# Minibinder variants against an HD-GYP domain-containing protein

The target is an HD-GYP domain-containing protein from Armatimonadota.

Target sequence: MEDAIRALQLALELHDPGEREHAERVAVYAVATGEKLGMSDEDLIHLRRAGQLHDVGKIAVDRVILRKMGTLTEQDFEDLKKHADAAVDVLSAFPWLSPSVPMIRSHHERWDGMGYPRGLEGDEIPLGGRILAVAEAFDVMVSGSAWRRPLDPEDACMEIRDCSGTQFDPNVVAAFLSVQPLIQPLGQA

Starting binder sequence: LNVSPEDERRIKEVAAKALGIKNIDDLVLEESPLHEYSLRTFGVQSFKVRAKKSGAALAIVARNEKGRYAVRPLNENREELEELRR

Computed backbone of the complex, before any changes:
């Protein structure tokens, strides 16, 4: 089971460098948040795996789009959005990952219903998907990317708090903010 | 702010209506650090709405490519919001 996760992460890393470390940090943030929210030990295993594999569907996205500087076109967005459903297809080969699939598929749903792939709103979004949304946004802000500078963790947390009730589930935000100061992210500068 | 003056006015009108505020000139829009993430990831524009005089954060406004809006009042400045509703 763990060898398959490592193989899928390696395939994604070759396609989009930096994704392995990003995925591992997101998994750490997600599990800590899930623990605070009282998730069972079994569900935390599924959440960890979902964090480790949440972007695996990017294998189906053109690398030019993934690395594009500046504004994406509407077509670029449509192509990028495919990674959420593509993850379902890739992971279907591993039945023991089936509890993680709903979390991965929904990690770009927004609390306000303006996300994808299904436009789920509020509690329609699986809890693991709501957790991953916060964990991923935090990691992107503090690690930076080709199109943005890194933020200090305190500033990233303030932005997450300000987006509570729009982009993010308020209960998940509260849990994340309570545990974030206790987490030692890998590669901290 | 990377929107036209006409577009900014429309966003303020939507926010004012949702907040019960009569005068959109009492409001200022601000981009957030998550604005670029939200736009790049979802195609969704996201703004903070502040009271012009005090700078108090009143709401978050989001708008998708189809013109659908979502407005979420921020609870931290309820007294400021009540003043603006008069």
């Amino acid at each position: 089971m763990e060898d398959a996760i490592r193989a899928l992460q390696l395939a994604l890393e070759l396609h989009d460098p930096g994704e392995r470390e990003h995925a591992e940090r997101v998994a750490v943030y997600a599990v800590a948040t899930g623990e605070k929210l009282g998730m069972s030990d079994e569900d935390l295993i599924h959440l960890r795996r979902a964090g480790q594999l949440h972007d695996v569907g990017k294998i189906a996205v053109d690398r030019v789009i993934l690395r594009k500087m500046g504004t994406l076109t509407e077509q670029d967005f449509e192509d990028l959005k495919k990674h959420a459903d593509a993850a379902v297809d890739v992971l279907s080969a591993f039945p023991w990952l089936s509890p993680s699939v709903p979390m991965i598929r929904s990690h770009h749903e927004r609390w306000d219903g303006m996300g994808y792939p299904r436009g789920l709103e509020g509690d329609e979004i699986p809890l693991g998907g709501r957790i991953l949304a916060v964990a991923e946004a935090f990691d992107v802000m503090v690690s930076g990317s080709a199109w943005r500078r890194p933020l200090d963790p305190e500033d990233a947390c303030m932005e997450i708090r300000d987006c509570s009730g729009t982009q993010f589930d308020p209960n998940v935000v509260a849990a994340f903010l309570s545990v974030q100061p206790l987490i030692q992210p890998l590669g901290q500068a | 702010l990377n929107v036209s003056p006409e577009d900014e006015r429309r966003i303020k009108e939507v926010a004012a209506k949702a907040l019960g505020i009569k005068n959109i000139d009492d409001l200022v829009l601000e981009e957030s650090p998550l604005h670029e993430y939200s736009l790049r990831t979802f195609g969704v524009q996201s703004f903070k709405v502040r009271a012009k005089k005090s700078g108090a954060a009143l709401a978050i406004v989001a708008r998708n490519e189809k013109g659908r809006y979502a407005v979420r009042p921020l609870n931290e400045n309820r007294e400021e919001l009540e003043e603006l509703r008069r």

All structures and binding effects described here are computed predictions, not measurements.

## The binder's loops and helix 2

Model output for binder Glu76 to Gln shows essentially unaltered binding to the target. Neither sequence can be placed reliably on the target, so removing this loop charge has no structural interpretation. The starting design remains the parent sequence, on which the next variant is built.

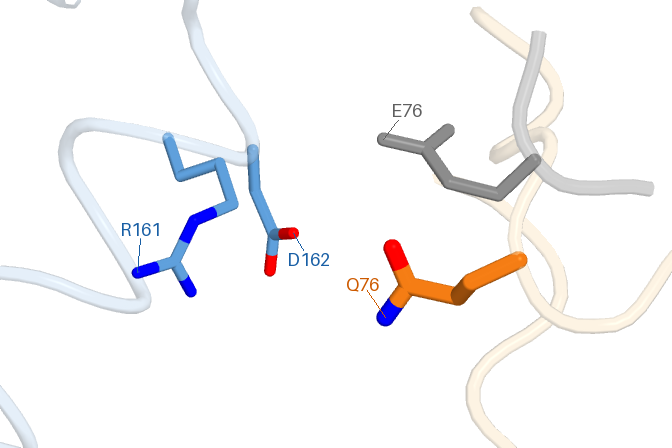
Binder Glu76 to Gln near target Arg161 and Asp162, with the old side chain gray, the new one orange and target residues blue. Only one of the repeated predictions is pictured each time, with dashes for its possible hydrogen bonds; the text goes by what most predictions agree on, which may be fewer bonds.

Arg40 to Lys, in binder helix 2, gives no appreciable change in predicted binding. The positive charge is conserved and the binding mode stays unresolved, so the comparison says little about either side chain. Arg40 is retained.

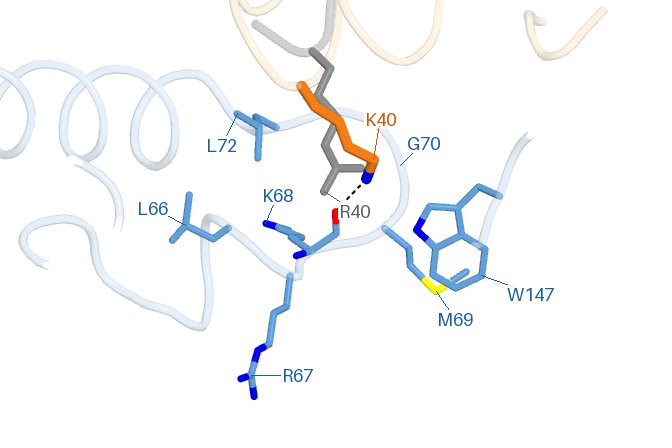
Binder Arg40 to Lys, with target Leu66 through Gly70, Leu72 and Trp147.

Carrying Ser32 to Glu, the binder is predicted to bind worse than the parent sequence. A small loop hydroxyl gives way to a longer, acidic side chain, but there are no dependable contacts to explain the decline. Ser32 stays.

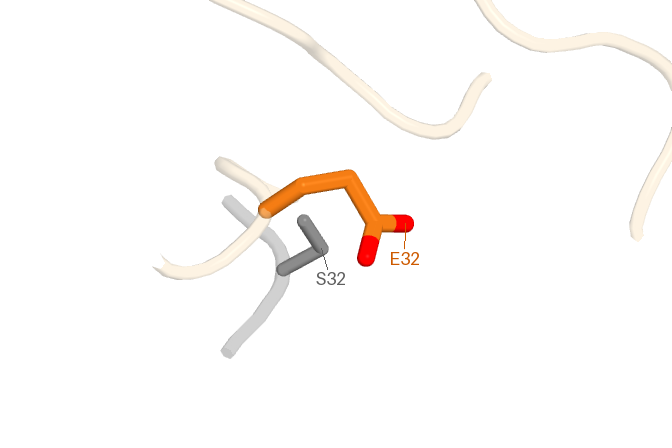
Binder Ser32 to Glu, with the old binder laid onto the new pose and no target residue close enough to draw.

After Pro33 to Arg, Arg40 to His and Gly43 to Ile, the binder is expected to hold the target more loosely than the parent sequence does. The mutations alter helix 2 and the loops on either side of it. The complex remains uncertain and no single mutation can be blamed; all are dropped.

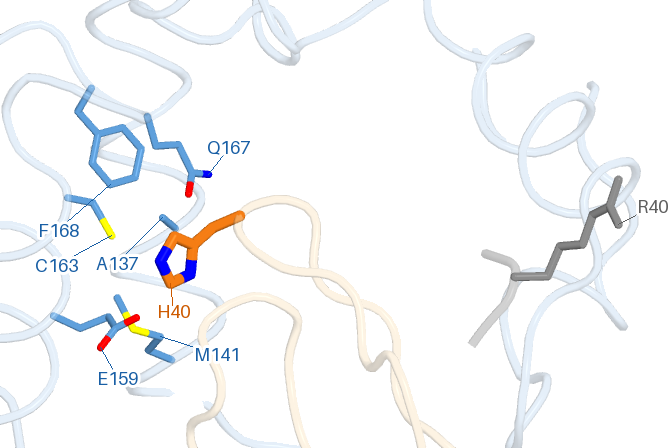
Binder Arg40 to His, with the old binder laid onto the new pose, near target Met141, Glu159, Gln167 and Phe168.

The Pro33 to Leu variant's affinity is estimated to be far higher than that of the parent sequence. The binder now adopts a defined position, with the side chain of loop residue Leu33 against target Leu151 and Glu159 and its backbone hydrogen-bonded to target Arg148 and Glu159. Proline has no amide hydrogen and restricts the backbone, so leucine plausibly frees the loop to bond while adding nonpolar surface. This variant becomes the parent sequence.

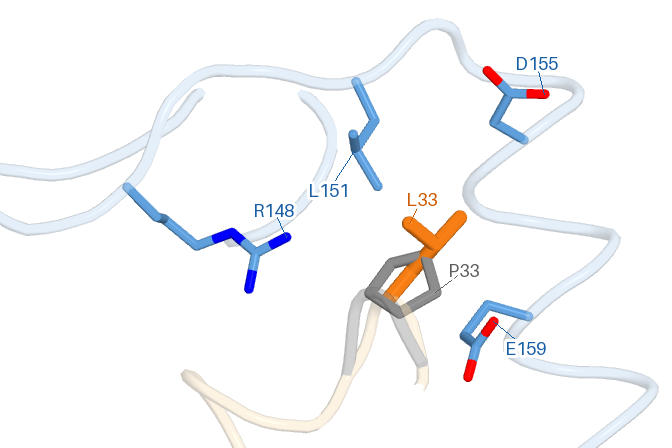
Binder Pro33 to Leu, with target Arg148, Leu151, Asp155 and Glu159.

For Leu33 to Tyr, the model reports impaired binding. Tyrosine still lies against target Leu151 and Glu159, and also against Arg148, but its backbone no longer bonds to Glu159. That target residue also loses its hydrogen bond with binder Ser32 and its salt bridge with binder Lys48, suggesting that the larger ring displaces the loop. Leu33 is kept.

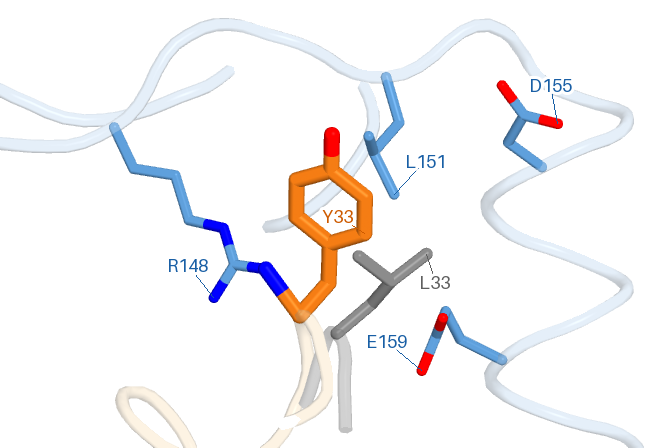
Binder Leu33 to Tyr, with target Arg148, Leu151, Asp155 and Glu159.

Arg40 to Met yields a worse predicted binder. In the parent sequence, Arg40 hydrogen-bonds to the backbone of target Ile65, Leu66 and Lys68 and rests against Leu72 and Trp147. Methionine preserves only the Trp147 contact. Its side chain cannot donate hydrogen bonds to backbone carbonyls, which probably accounts for the loss, and Arg40 stays.

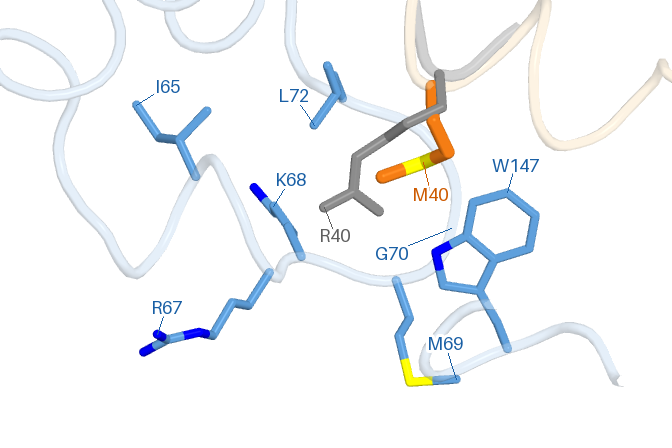
Binder Arg40 to Met, with target Ile65, Lys68, Leu72 and Trp147.

With Ser38 to Val in helix 2, the binder is predicted to bind far worse than the parent sequence. Ser38 hydrogen-bonds to target Arg110, whereas the valine variant has no reliable placement at all. Loss of a polar group and the poor fit of a β-branched residue in a helix are both possible causes. The mutation is discarded.

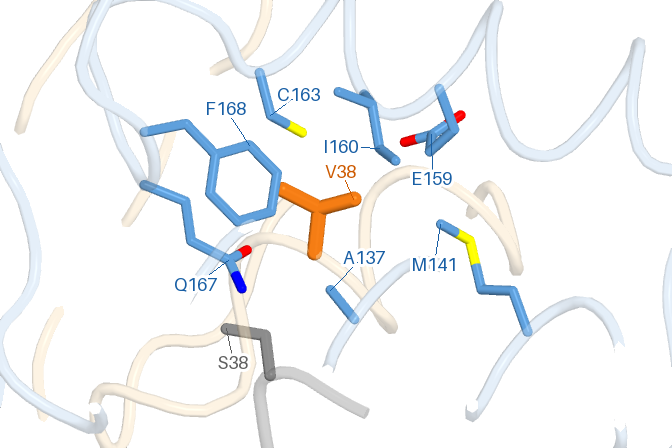
Binder Ser38 to Val, with the variant laid onto the earlier design's pose, near target Ala137, Met141, Cys163, Gln167 and Phe168.

## From helix 2 into strand 2

After Ser38 to Asn, Ser46 to Gln and Lys48 to Arg, the modelled binder grips the target more tightly than the parent sequence does. Position 38 stays polar, changing its hydrogen-bond partner from target Arg110 to Gln167. On strand 2, Ser46 only grazes target Cys163, while the longer Gln46 hydrogen-bonds to target Glu159. Arg48 maintains the lysine's salt bridges with target Glu159 and Asp162.

Packing also shifts: binder Tyr37 gains contact with target Glu136, while binder Val44 leaves target Met114. The gain cannot be assigned to one mutation, and all three are carried forward.

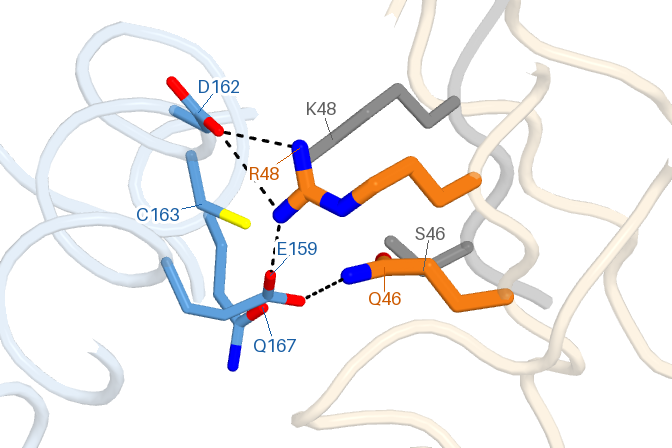
Binder Lys48 to Arg and Ser46 to Gln, with target Glu159, Asp162, Cys163 and Gln167.

The estimated affinity of the Gly43 to Ile variant is far lower than that of the parent sequence. The loop glycine merely brushes target Phe77, whereas isoleucine meets Phe77, Lys81 and Tyr116. Other contacts form elsewhere, but binder Leu33 loses its packing against target Leu151 and Asp155. The added bulk may shift the binder, or the loop may need a conformation that glycine adopts more easily. Gly43 is retained.

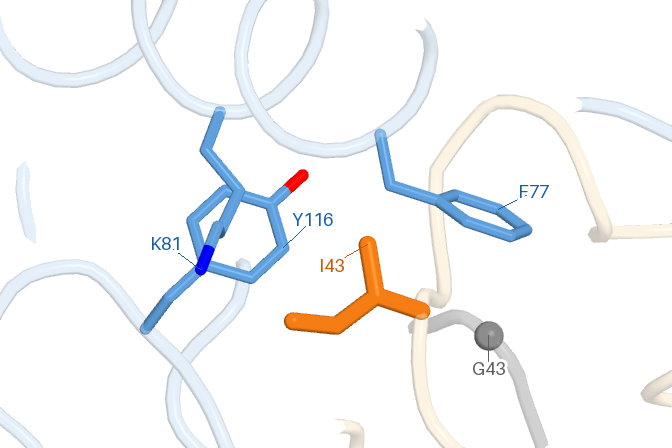
Binder Gly43 to Ile, with target Phe77, Lys81 and Tyr116.

Model output for Val44 to Ile indicates improved binding. Valine at this loop position makes no persistent target contact, while isoleucine settles against target Arg110 and Met114. The extra carbon appears to close a small gap while preserving the branched, nonpolar character of the residue. Ile44 joins the parent sequence.

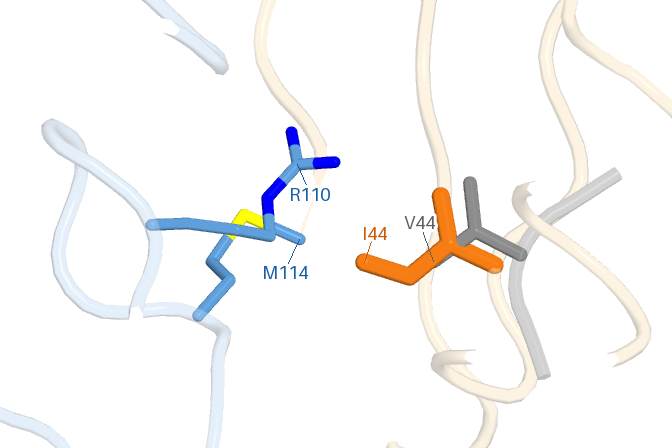
Binder Val44 to Ile, with target Arg110 and Met114.

## The binder's strands, helix 2 and the loop at position 76

Glu36 to Phe, Ala70 to Arg and Arg72 to Gln together produce no clear change in predicted binding. Marginal contacts at positions 36 (helix 2) and 70 (strand 4) become packing against target Arg148 and Met114, respectively. However, Arg72 on strand 4 hydrogen-bonds to the backbone of target Asp162 and Ser164 and lies along that segment, whereas Gln72 touches only target Thr166. Gains and losses may cancel, and the parent sequence stands.

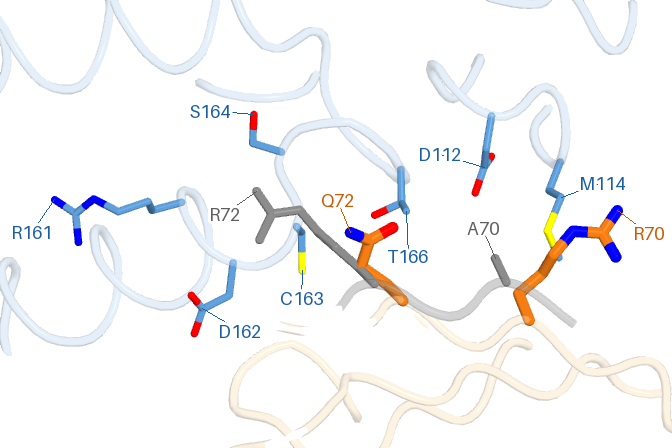
Binder Arg72 to Gln and Ala70 to Arg, with target Asp112, Met114, Asp162, Ser164 and Thr166.

Carrying Glu76 to Tyr, the binder is expected to bind much like the parent sequence. The loop glutamate sits near the like-charged target Asp162, and tyrosine replaces that pairing with a hydrogen bond and packing. These seemingly better contacts do not explain the neutral result, and the mutation is not adopted.

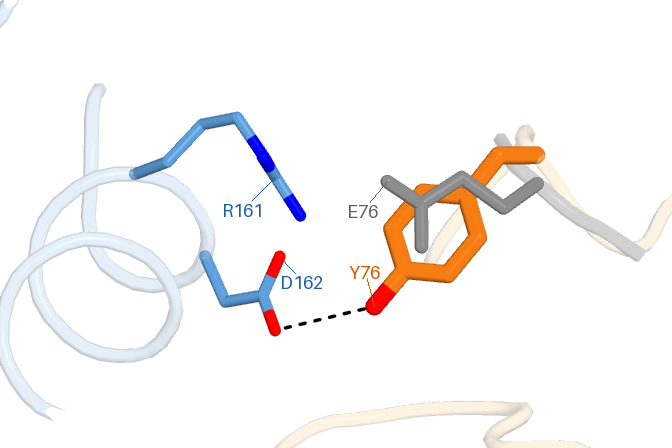
Binder Glu76 to Tyr, with target Arg161 and Asp162.

After Glu36 to Leu, Asn64 to Trp and Arg68 to Met, the binder is computed to hold on about as tightly as the parent sequence does. Leu36 firms up a faint contact with target Trp147. Trp64 on strand 3 meets target Met114 as asparagine does, but binder Ile44 loses that partner. Met68 on strand 4 gives up the arginine's glancing contact with target Asp112 through Met114. Extra hydrophobic surface seems to offer no net benefit here, and none of the mutations is kept.

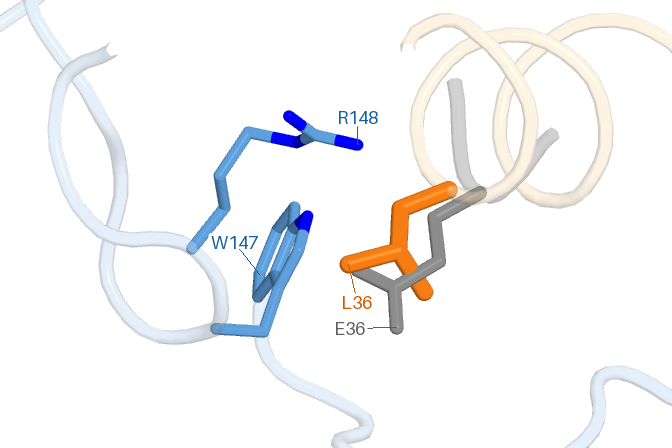
Binder Glu36 to Leu, with target Trp147 and Arg148.

The variant combining Tyr37 to Glu, Phe42 to Tyr and Glu76 to Tyr has a lower estimated affinity than the parent sequence. In helix 2, Tyr37 hydrogen-bonds to target Glu136 and covers Ala137 and Val140; glutamate keeps only the Val140 contact and brings a negative charge close to Glu136. Tyr42 adds a hydrogen bond to the backbone of target His108, and Tyr76 bonds to target Asp162, but binder Arg40 and Arg72 each lose some bonding to the target backbone. Repulsion and lost packing at position 37 are plausible contributors. The variant is set aside.

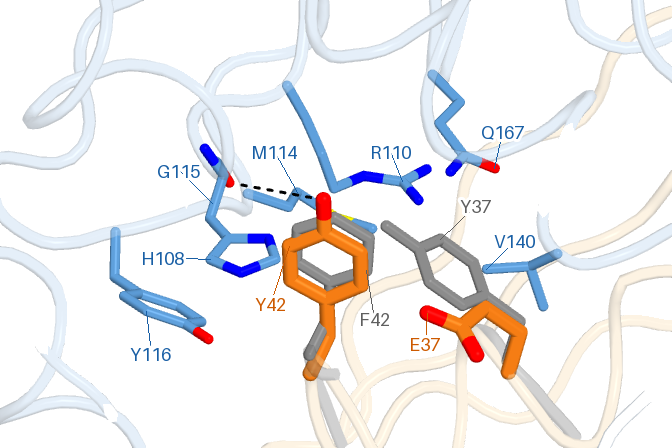
Binder Phe42 to Tyr and Tyr37 to Glu, with target His108, Arg110, Tyr116 and Val140.

For Phe42 to Tyr, Ile60 to Met and Glu76 to Tyr, the model returns roughly unaltered binding. Tyr42 keeps the phenylalanine's packing against target His108, Arg110, Gly115 and Tyr116, and both new tyrosines again form hydrogen bonds. Met60 on strand 3 touches target Asp162 as isoleucine does. In exchange, binder Gln46 and Arg72 lose their bonds to target Glu159 and Asp162, respectively.

Because the two tyrosines are tolerated here, Tyr37 to Glu is the likeliest cause of the preceding decline, although it is not tested alone. The parent sequence is unchanged.

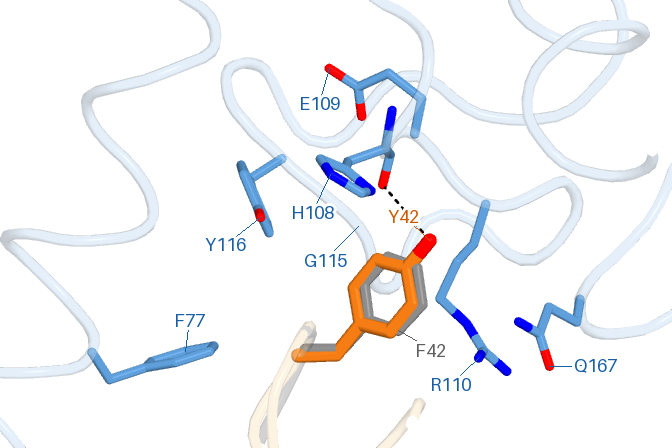
Binder Phe42 to Tyr, with target His108, Arg110, Gly115 and Tyr116.

Arg48 to Gln makes a far worse binder in the prediction. The strand 2 arginine forms salt bridges with target Glu159 and Asp162, whereas neutral glutamine offers only a hydrogen bond to Asp162. Binder Gln46 also loses its bond to Glu159, and binder Arg72 its packing against Asp162. A positive charge here probably both complements the acidic patch and steadies neighboring contacts. Arg48 is retained.

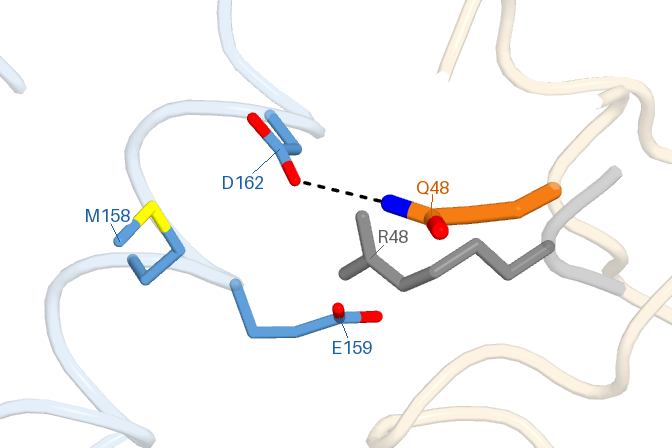
Binder Arg48 to Gln, with target Met158, Glu159 and Asp162.

## The interface as a whole

The best design overall carries Pro33 to Leu, Ser38 to Asn, Val44 to Ile, Ser46 to Gln and Lys48 to Arg. It is predicted to bind far better than the starting design, with a confidently modelled interface.

Final binder sequence: LNVSPEDERRIKEVAAKALGIKNIDDLVLEESLLHEYNLRTFGIQQFRVRAKKSGAALAIVARNEKGRYAVRPLNENREELEELRR

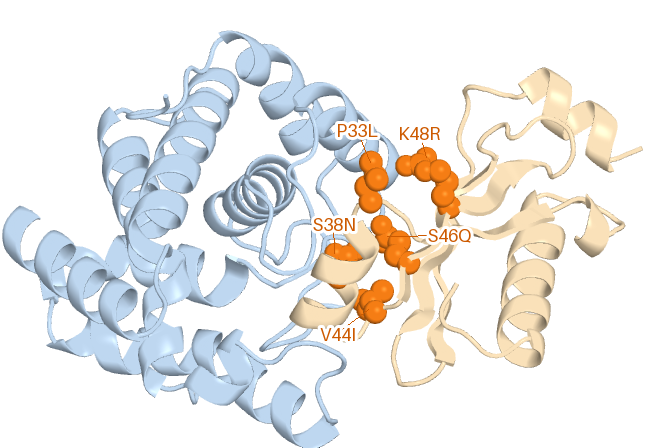
The final complex, with the target pale blue, the binder pale orange and side chains that differ from the start as orange spheres.

The predictions favor a binder organized around target Glu159 and Asp162. Leucine at binder position 33, in preference to proline or tyrosine, combines backbone hydrogen bonding with packing against target Leu151. A positive side chain is favored at position 48, accompanied by neutral hydrogen-bonding residues such as Ser32 and Gln46.

Along binder helix 2 and the following loop, the favored pattern is tyrosine at 37, a small polar residue at 38, arginine at 40 to reach the target backbone, an aromatic ring at 42, glycine at 43 and isoleucine at 44. The predictions argue against valine at 38, bulk at 43, uncharged replacements at 40 or 48 and, less certainly, an acid facing target Glu136. New contacts from binder positions 36, 70 and 76 bring no net predicted gain in the variants examined, so additions are best judged by whether the existing anchors survive them.